The target is a thioredoxin family protein from Zunongwangia, possibly a single domain of it.

Target sequence: MSKFGELVGSNVPVLIDFYTEWNEASVKMHPILRDVASAIGDKAKVIKIDVDKNTQLAEALRVKGLPTLMIYKRGEMMWRKSGEQNAEAILSRLEEYA

Starting binder sequence: SLSEDEAFNIVIRYFIQIQRVLESSEDEDAKEKIQSILSSMKRFVKENGGPDLLRLFLALLNLLLNGDEDDDDIEIYNDEEEEEEKQ

In silico complex, binder last:
């Protein structure tokens, strides 16, 4: 079973961080998203996908700039944004879709 | 006409339907159900998509074939992942 399919089909919003370990802006998001995951609790899932290990999927979803954030709920992409985001902006979006 | 984002959502939902049938694999009709959903998905991609929708279709087929083996590249941000891995 694909973990991606399980997660994006979730009834709660799922925030996806498309990242690489060699991109500094991407690496800077890790502690921010860890804080987001702690704050949002069970109202959303916060996950990360390594683009270098998932090249076909990342290309298919048109991930070009890093980091790229997407929010999915029930198979629908609710929101996407490239570049660094702060925790407050992300939490506000997750709360909106929860 | 469908926007590209709407078409992407529809293809992803077909993929999710297949995943759910695979999860309930006690059903002897599972193979036939999956083939039927794949046929509908393929038809939708053919009728509504260009190269990008086809690329998505192929990427999702790859996940269906190699999902658990394609694995561990999807990580949950919480260090205490046991509470959230199964959610």
């Amino acid at each position: 079973m694909s973990k991606f399919g399980e997660l994006v089909g979730s009834n709660v919003p799922v925030l996806i961080d498309f990242y690489t370990e060699w991109n500094e802006a991407s690496v800077k998001m890790h502690p921010i998203l860890r804080d987001v995951a702690s704050a949002i609790g069970d109202k959303a899932k916060v996950i990360k996908i390594d683009v270098d290990k998932n090249t076909q999927l990342a290309e298919a979803l048109r991930v070009k700039g890093l980091p790229t954030l997407m929010i999915y709920k029930r198979g629908e992409m609710m929101w996407r944004k490239s570049g660094e985001q702060n925790a407050e902006a992300i939490l506000s979006r997750l709360e909106e879709y929860a | 006409s469908l926007s590209e984002d709407e078409a992407f959502n529809i293809v992803i939902r077909y993929f999710i339907q297949i995943q759910r049938v695979l999860e309930s694999s006690e059903d002897e009709d599972a193979k036939e159900k999956i083939q039927s959903i794949l046929s509908s998905m393929k038809r939708f991609v053919k009728e509504n998509g260009g190269p990008d929708l086809l690329r998505l279709f192929l990427a999702l087929l790859n996940l269906l074939l190699n999902g658990d083996e394609d694995d561990d590249d999807i990580e949950i941000y919480n260090d205490e992942e046991e509470e959230e891995e199964k959610q």

All the structures and binding outcomes described here are computed predictions, not experimental measurements.

The first mutant makes the edits I12L, R55S and E75Q to the starting binder, which serves as the reference. In binder helix 1, I12 rests against target Y72 and G75. R55, in helix 3, lies on target E59 and A60, while the strand residue E75 forms a salt bridge and a backbone hydrogen bond with target K48. Predicted affinity decreases sharply. L12 and S55 only graze the target, and the uncharged Q75 keeps the backbone bond but loses the salt bridge. Thinner packing in both helices may explain the drop, though no single edit can be blamed.

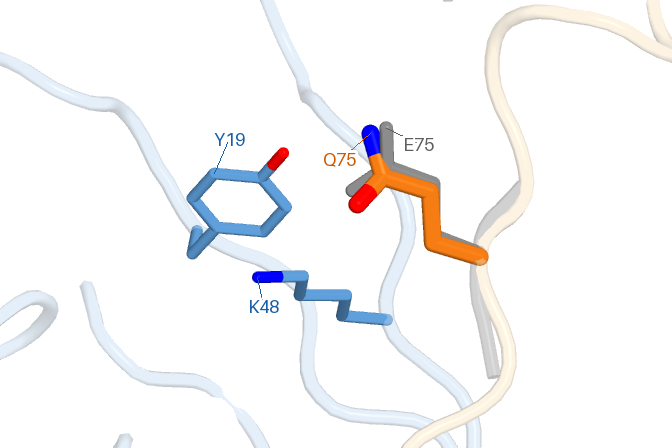
E75Q near target Y19 and K48, with the old side chain in gray, the new one in orange and target residues in blue. Only one of the repeated predictions is pictured each time, with dashes for its possible hydrogen bonds; the text goes by what most predictions agree on, which may be fewer bonds.

The next mutant pairs L63H with Y77L. Binder L63, in helix 3, sits against target F4 and L57. Y77, just past the binder's strand, hydrogen-bonds to target D17 and H30 and lies along L33, R34 and V46 to K48. The pair is predicted to be very harmful. The mutant cannot be placed reliably on the target, so its contacts are unknown. A polar histidine may suit the greasy F4 and L57 patch poorly, but the two effects are not separated.

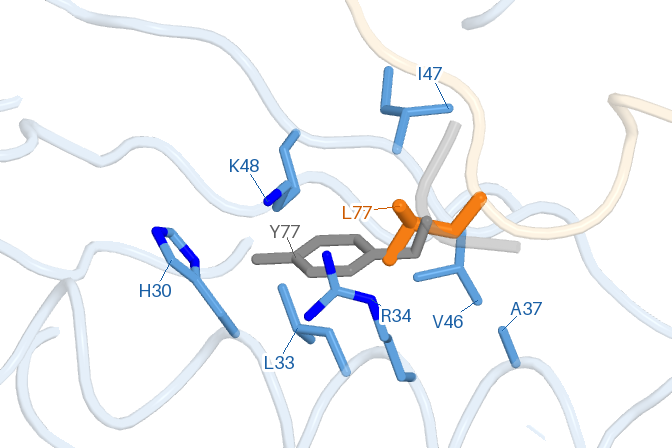
Y77L among target H30, L33, R34, V46 and K48.

Q19H, R20Q and G67V come next. In helix 1, binder Q19 touches target M1 and hydrogen-bonds to the backbone of S2, and R20 bonds to the backbone of target G9. The loop residue G67 skims target M1 and S2. This mutant is predicted to bind much more weakly. H19 still lies against the target and V67 meets M1, but Q20 makes no lasting contact and both hydrogen bonds disappear. The added packing probably cannot replace those polar anchors.

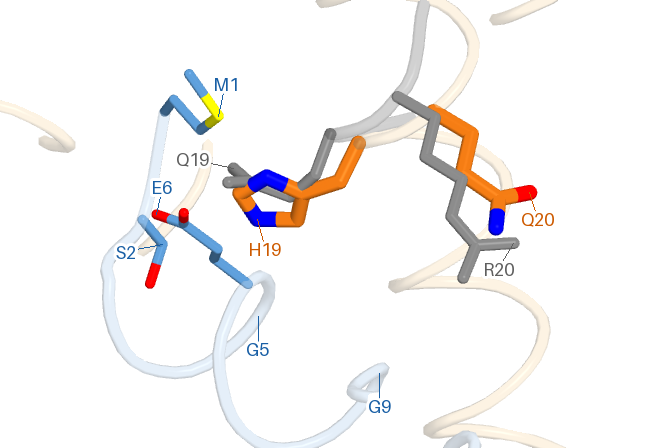
Q19H and R20Q beside target M1, S2, G5 and G9.

Another mutant changes helix 1 through I12M, I16V and Q19N. Binder I12 contacts target Y72 and G75, I16 covers target V8 and G9, and Q19 bonds to the target's S2 backbone. Predicted affinity increases, and this mutant becomes the reference. M12 retains the old partners and also reaches target F4 and V8. The smaller V16 covers the same residues as before, and N19 preserves the S2 bond while touching target G5. A flexible methionine plausibly fills this hydrophobic site better, although the gain belongs to the edits as a set.

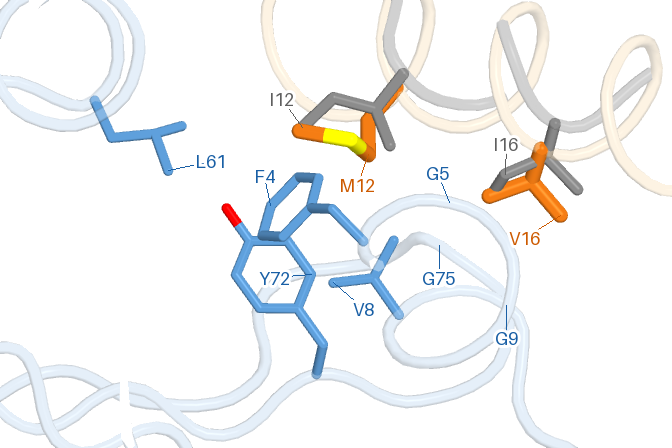
I12M and I16V facing target F4, V8, G9, Y72 and G75.

On this new reference, M12D and V16Q are combined with L56Y. Binder M12 and V16 cover the surface around target F4, V8 and Y72, while L56, in helix 3, brushes target A60 and L61. The result is a large decrease in predicted affinity. No trustworthy bound structure emerges. Burying a charged aspartate and a polar glutamine on a hydrophobic surface would mean stripping away their water with little in return, and the bulky Y56 could add to the cost.

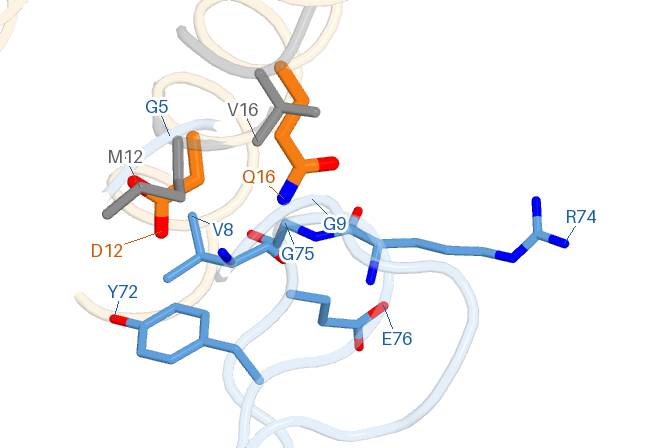
V16Q and M12D, laid onto the earlier design's pose, near target V8, G9, Y72 and G75.

L22F, E23D and L64K all concern the binder's contact with target M1. L22 and E23 lean on it from helix 1, with E23 also near the like-charged target E6, and L64 touches it lightly from helix 3. Together they are predicted to be strongly harmful. F22 and D23 still meet M1, while K64 has no stable partner on the target. These small contact changes do not explain so large a loss.

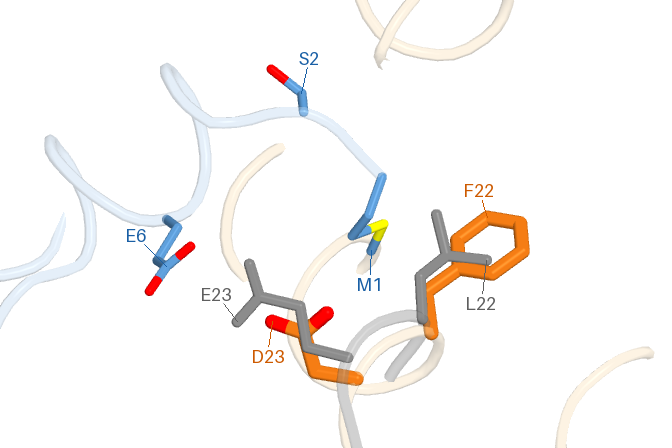
E23D and L22F next to target M1, S2 and E6.

The following mutant carries N62Q and D68S. Binder N62, in helix 3, hydrogen-bonds to target Q56, and the loop residue D68 has only glancing contact with target M1. The edits are predicted to be harmless but bring no gain, so the reference stays. Q62 loses the bond and merely brushes Q56, while S68 remains marginal. The bond to Q56 therefore seems to be worth little, perhaps because water can substitute for it.

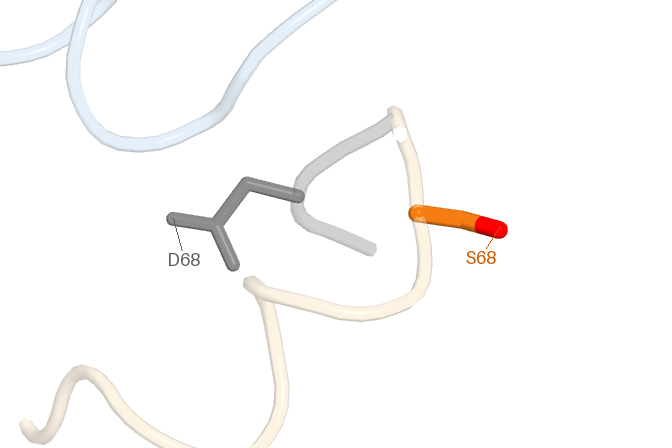
D68S, with the old binder laid onto the new pose and no target residue close enough to draw.

Next, L22M is paired with D72L. Binder L22 lies against target M1, whereas D72, in the loop before the strand, has no consistent target contact. Predicted affinity is essentially unchanged, and neither edit is kept. M22 takes over the same contact, L72 just reaches target F4, and binder D68 gains hydrogen bonds to target S2 and K3. Extra contacts from a loop evidently need not add up to tighter predicted binding.

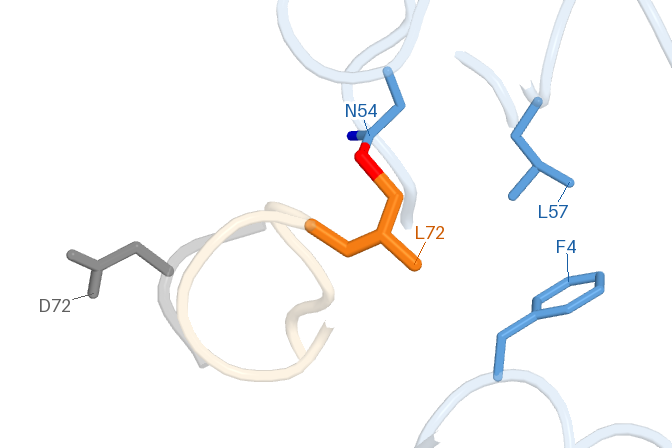
D72L near target F4, N54 and L57, with the old binder laid onto the new pose.

D73G and Y77L alter the two ends of the binder's strand. D73 rests on target K53, and Y77 spans the surface from target H30 to V46, with hydrogen bonds to D17 and H30. This mutant is predicted to bind more tightly and becomes the reference. G73 makes a backbone hydrogen bond with target D50. L77 gives up the tyrosine's side-chain bonds but holds on to target L33, V46 and K48, and binder I76 now also meets target K3 and L7. Glycine's backbone freedom may let the strand seat better. Since Y77L is tolerated here, L63H becomes the likelier cause of the earlier drop in which both took part.

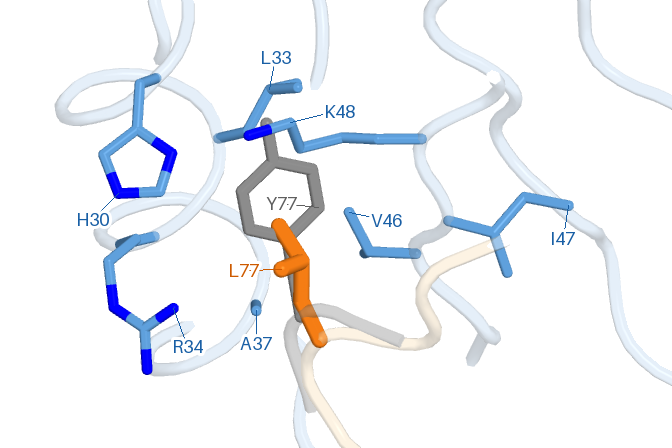
Y77L against target L33, V46 and K48, with H30 and R34 nearby.

R55F and L63Y then put aromatic rings into helix 3, where binder R55 contacts target A60 and L63 contacts target F4 and L57. Predicted affinity decreases steeply. F55 lies on target E59 and A60. Y63 hydrogen-bonds to target N54 and still touches L57, but it leaves F4, and binder I76 loses target K3. The tyrosine may be too large or too polar for the space that leucine fills.

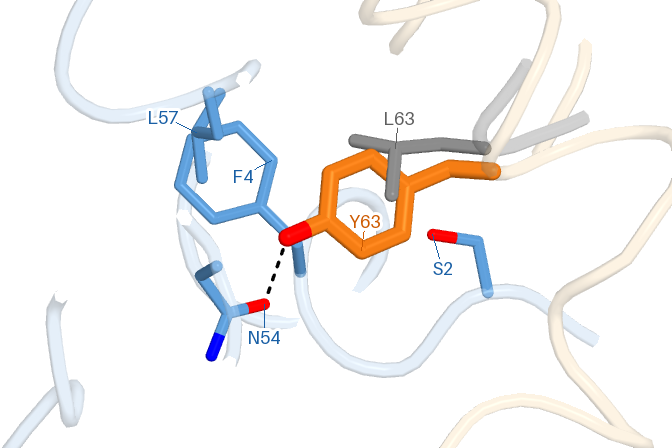
L63Y among target S2, F4, N54 and L57.

The next edits are M12F and E75L. Binder M12 touches target F4, V8, Y72 and G75, and E75 pairs with the backbone of target K48. They are predicted to be harmful. L75 maintains the backbone pairing. F12 reaches target L61 but loses G75, and further along the helix binder N19 loses its bond to target S2. A rigid ring may shift helix 1 where methionine can adapt, though E75L could also contribute.

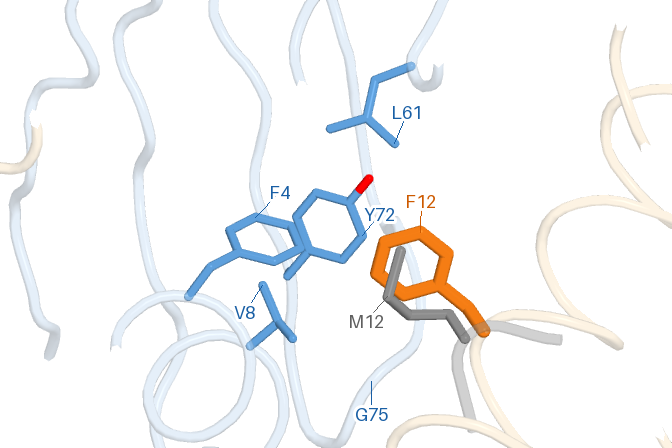
M12F surrounded by target F4, V8, L61, Y72 and G75.

R55F returns alongside D71N and E75I. Binder R55 sits on target A60, the loop residue D71 makes no regular contact, and E75 bonds to the backbone of target K48. The combination is predicted to be neutral and is not carried forward. F55 spreads over target Q56, E59 and A60, N71 bonds to target N54, and I75 keeps the strand pairing, while binder V16 and L63 lose some packing. Position 75 appears to act mainly through its backbone. The tolerance of R55F here also shifts suspicion toward its earlier partner, L63Y.

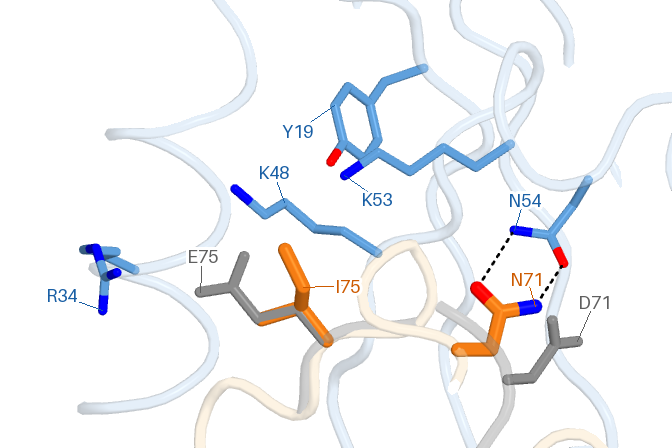
E75I and D71N near target K48, K53 and N54.

L63Y is now joined by G67P. Binder L63 lies on target F4 and L57, and G67 grazes target M1. Binding is predicted to be weaker. Y63 keeps both hydrophobic partners and adds a bond to target N54, while P67 stays peripheral. The contacts alone do not account for the loss, which might reflect crowding by tyrosine or a loop stiffened by proline.

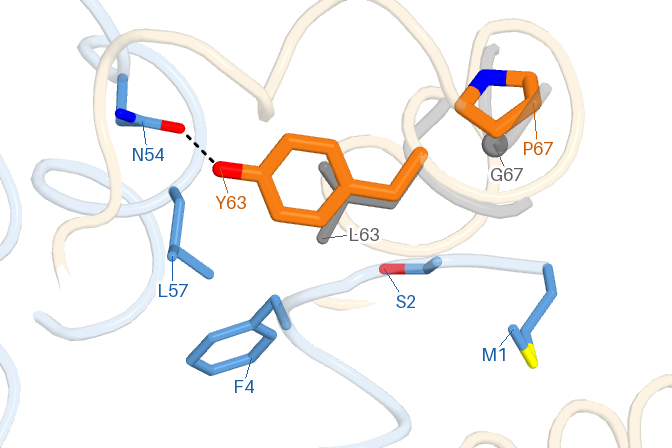
L63Y and G67P near target M1, F4, N54 and L57.

Another mutant couples L63Y with L77F, replacing the binder leucine on target F4 and L57 and the one on target L33, V46 and K48. Predicted affinity decreases. Y63 again bonds to target N54, and F77 extends to target H30, R34 and I47, much as the original tyrosine does. Meanwhile binder R13 and F15 lose touch with target G75 and S2. The larger rings may gain local contact at the expense of the overall fit.

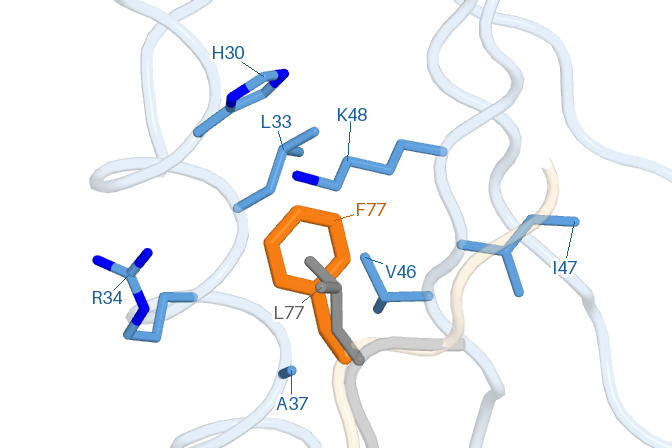
L77F among target H30, L33, R34, V46, I47 and K48.

A59V and L65K both fall in helix 3. Binder A59 touches target Q56, and L65 has no persistent contact with the target. The pair is predicted to be helpful, and the mutant becomes the reference. V59 contacts target L57 and A60 as well as Q56, and binder L64 gains a backbone bond with target M1, although the N62 bond to target Q56 is lost. Valine probably fills space that alanine leaves empty. K65 still does not engage the target, so any contribution it makes is likely indirect.

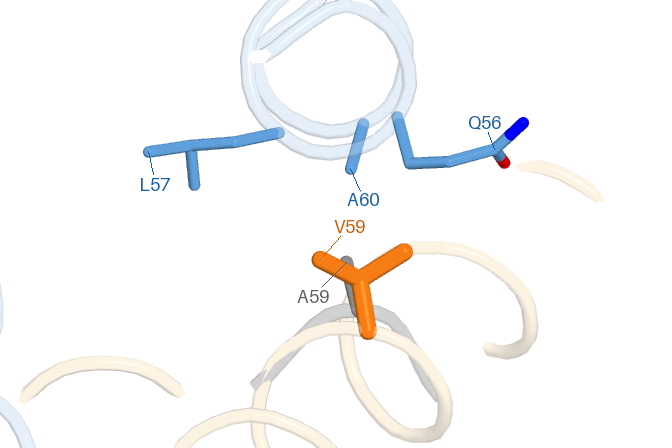
A59V against target Q56, L57 and A60.

L63Y and G67P are applied to this reference together with I76N. Binder L63 contacts target F4, G67 skims target M1, and the strand residue I76 nestles against target K3, L7 and I47. The mutant is predicted to bind more weakly. Y63 and P67 broaden their contacts, but N76 retains only target I47, and binder N19 loses its bond to target S2. A polar asparagine likely suits this largely hydrophobic site poorly, although the other two edits also lower predicted affinity without it.

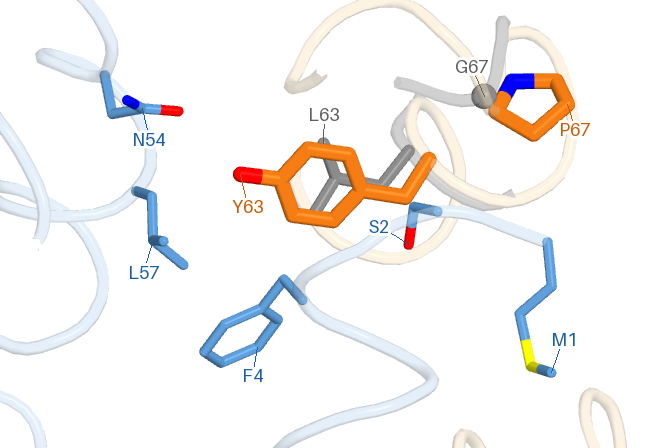
L63Y and G67P beside target M1, S2, F4 and L57.

The best design overall carries I12M, I16V, Q19N, A59V, L65K, D73G and Y77L. It is predicted to bind much more tightly than the starting binder, and its interface is modelled with confidence.

Final binder sequence: SLSEDEAFNIVMRYFVQINRVLESSEDEDAKEKIQSILSSMKRFVKENGGPDLLRLFLVLLNLLKNGDEDDDGIEILNDEEEEEEKQ

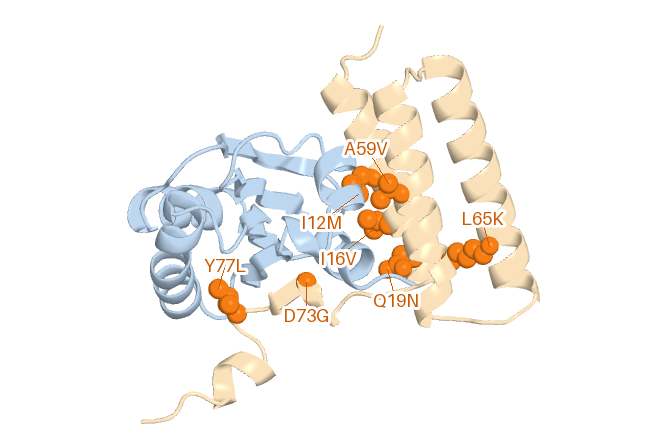
The whole final complex, with the target in pale blue, the binder in pale orange and side chains that differ from the start as orange spheres.

For this target, the predictions favor hydrophobic side chains of moderate size, backed by hydrogen bonds to the target's backbone. In binder helix 1, that means a flexible methionine at 12 against target F4 and Y72, a small valine at 16 over V8 and G9, and polar residues at 19 and 20 that bond to S2 and G9. In helix 3, they favor valine at 59 against target Q56, L57 and A60, and leucine at 63 on F4. The binder's strand should pair with the target's backbone at D50, K48 and V46, with glycine at 73, isoleucines at 74 and 76, and leucine at 77 against target L33.

The predictions disfavor polar or charged replacements at binder positions 12, 16 and 76, and aromatic rings at 12 and 63. Every mutant with tyrosine at 63 has lower predicted affinity, even when it gains a hydrogen bond. Positions 62, 68, 71 and 72 appear tolerant but offer no gain. Because all these edits come in combinations, the preference at any one position remains an inference.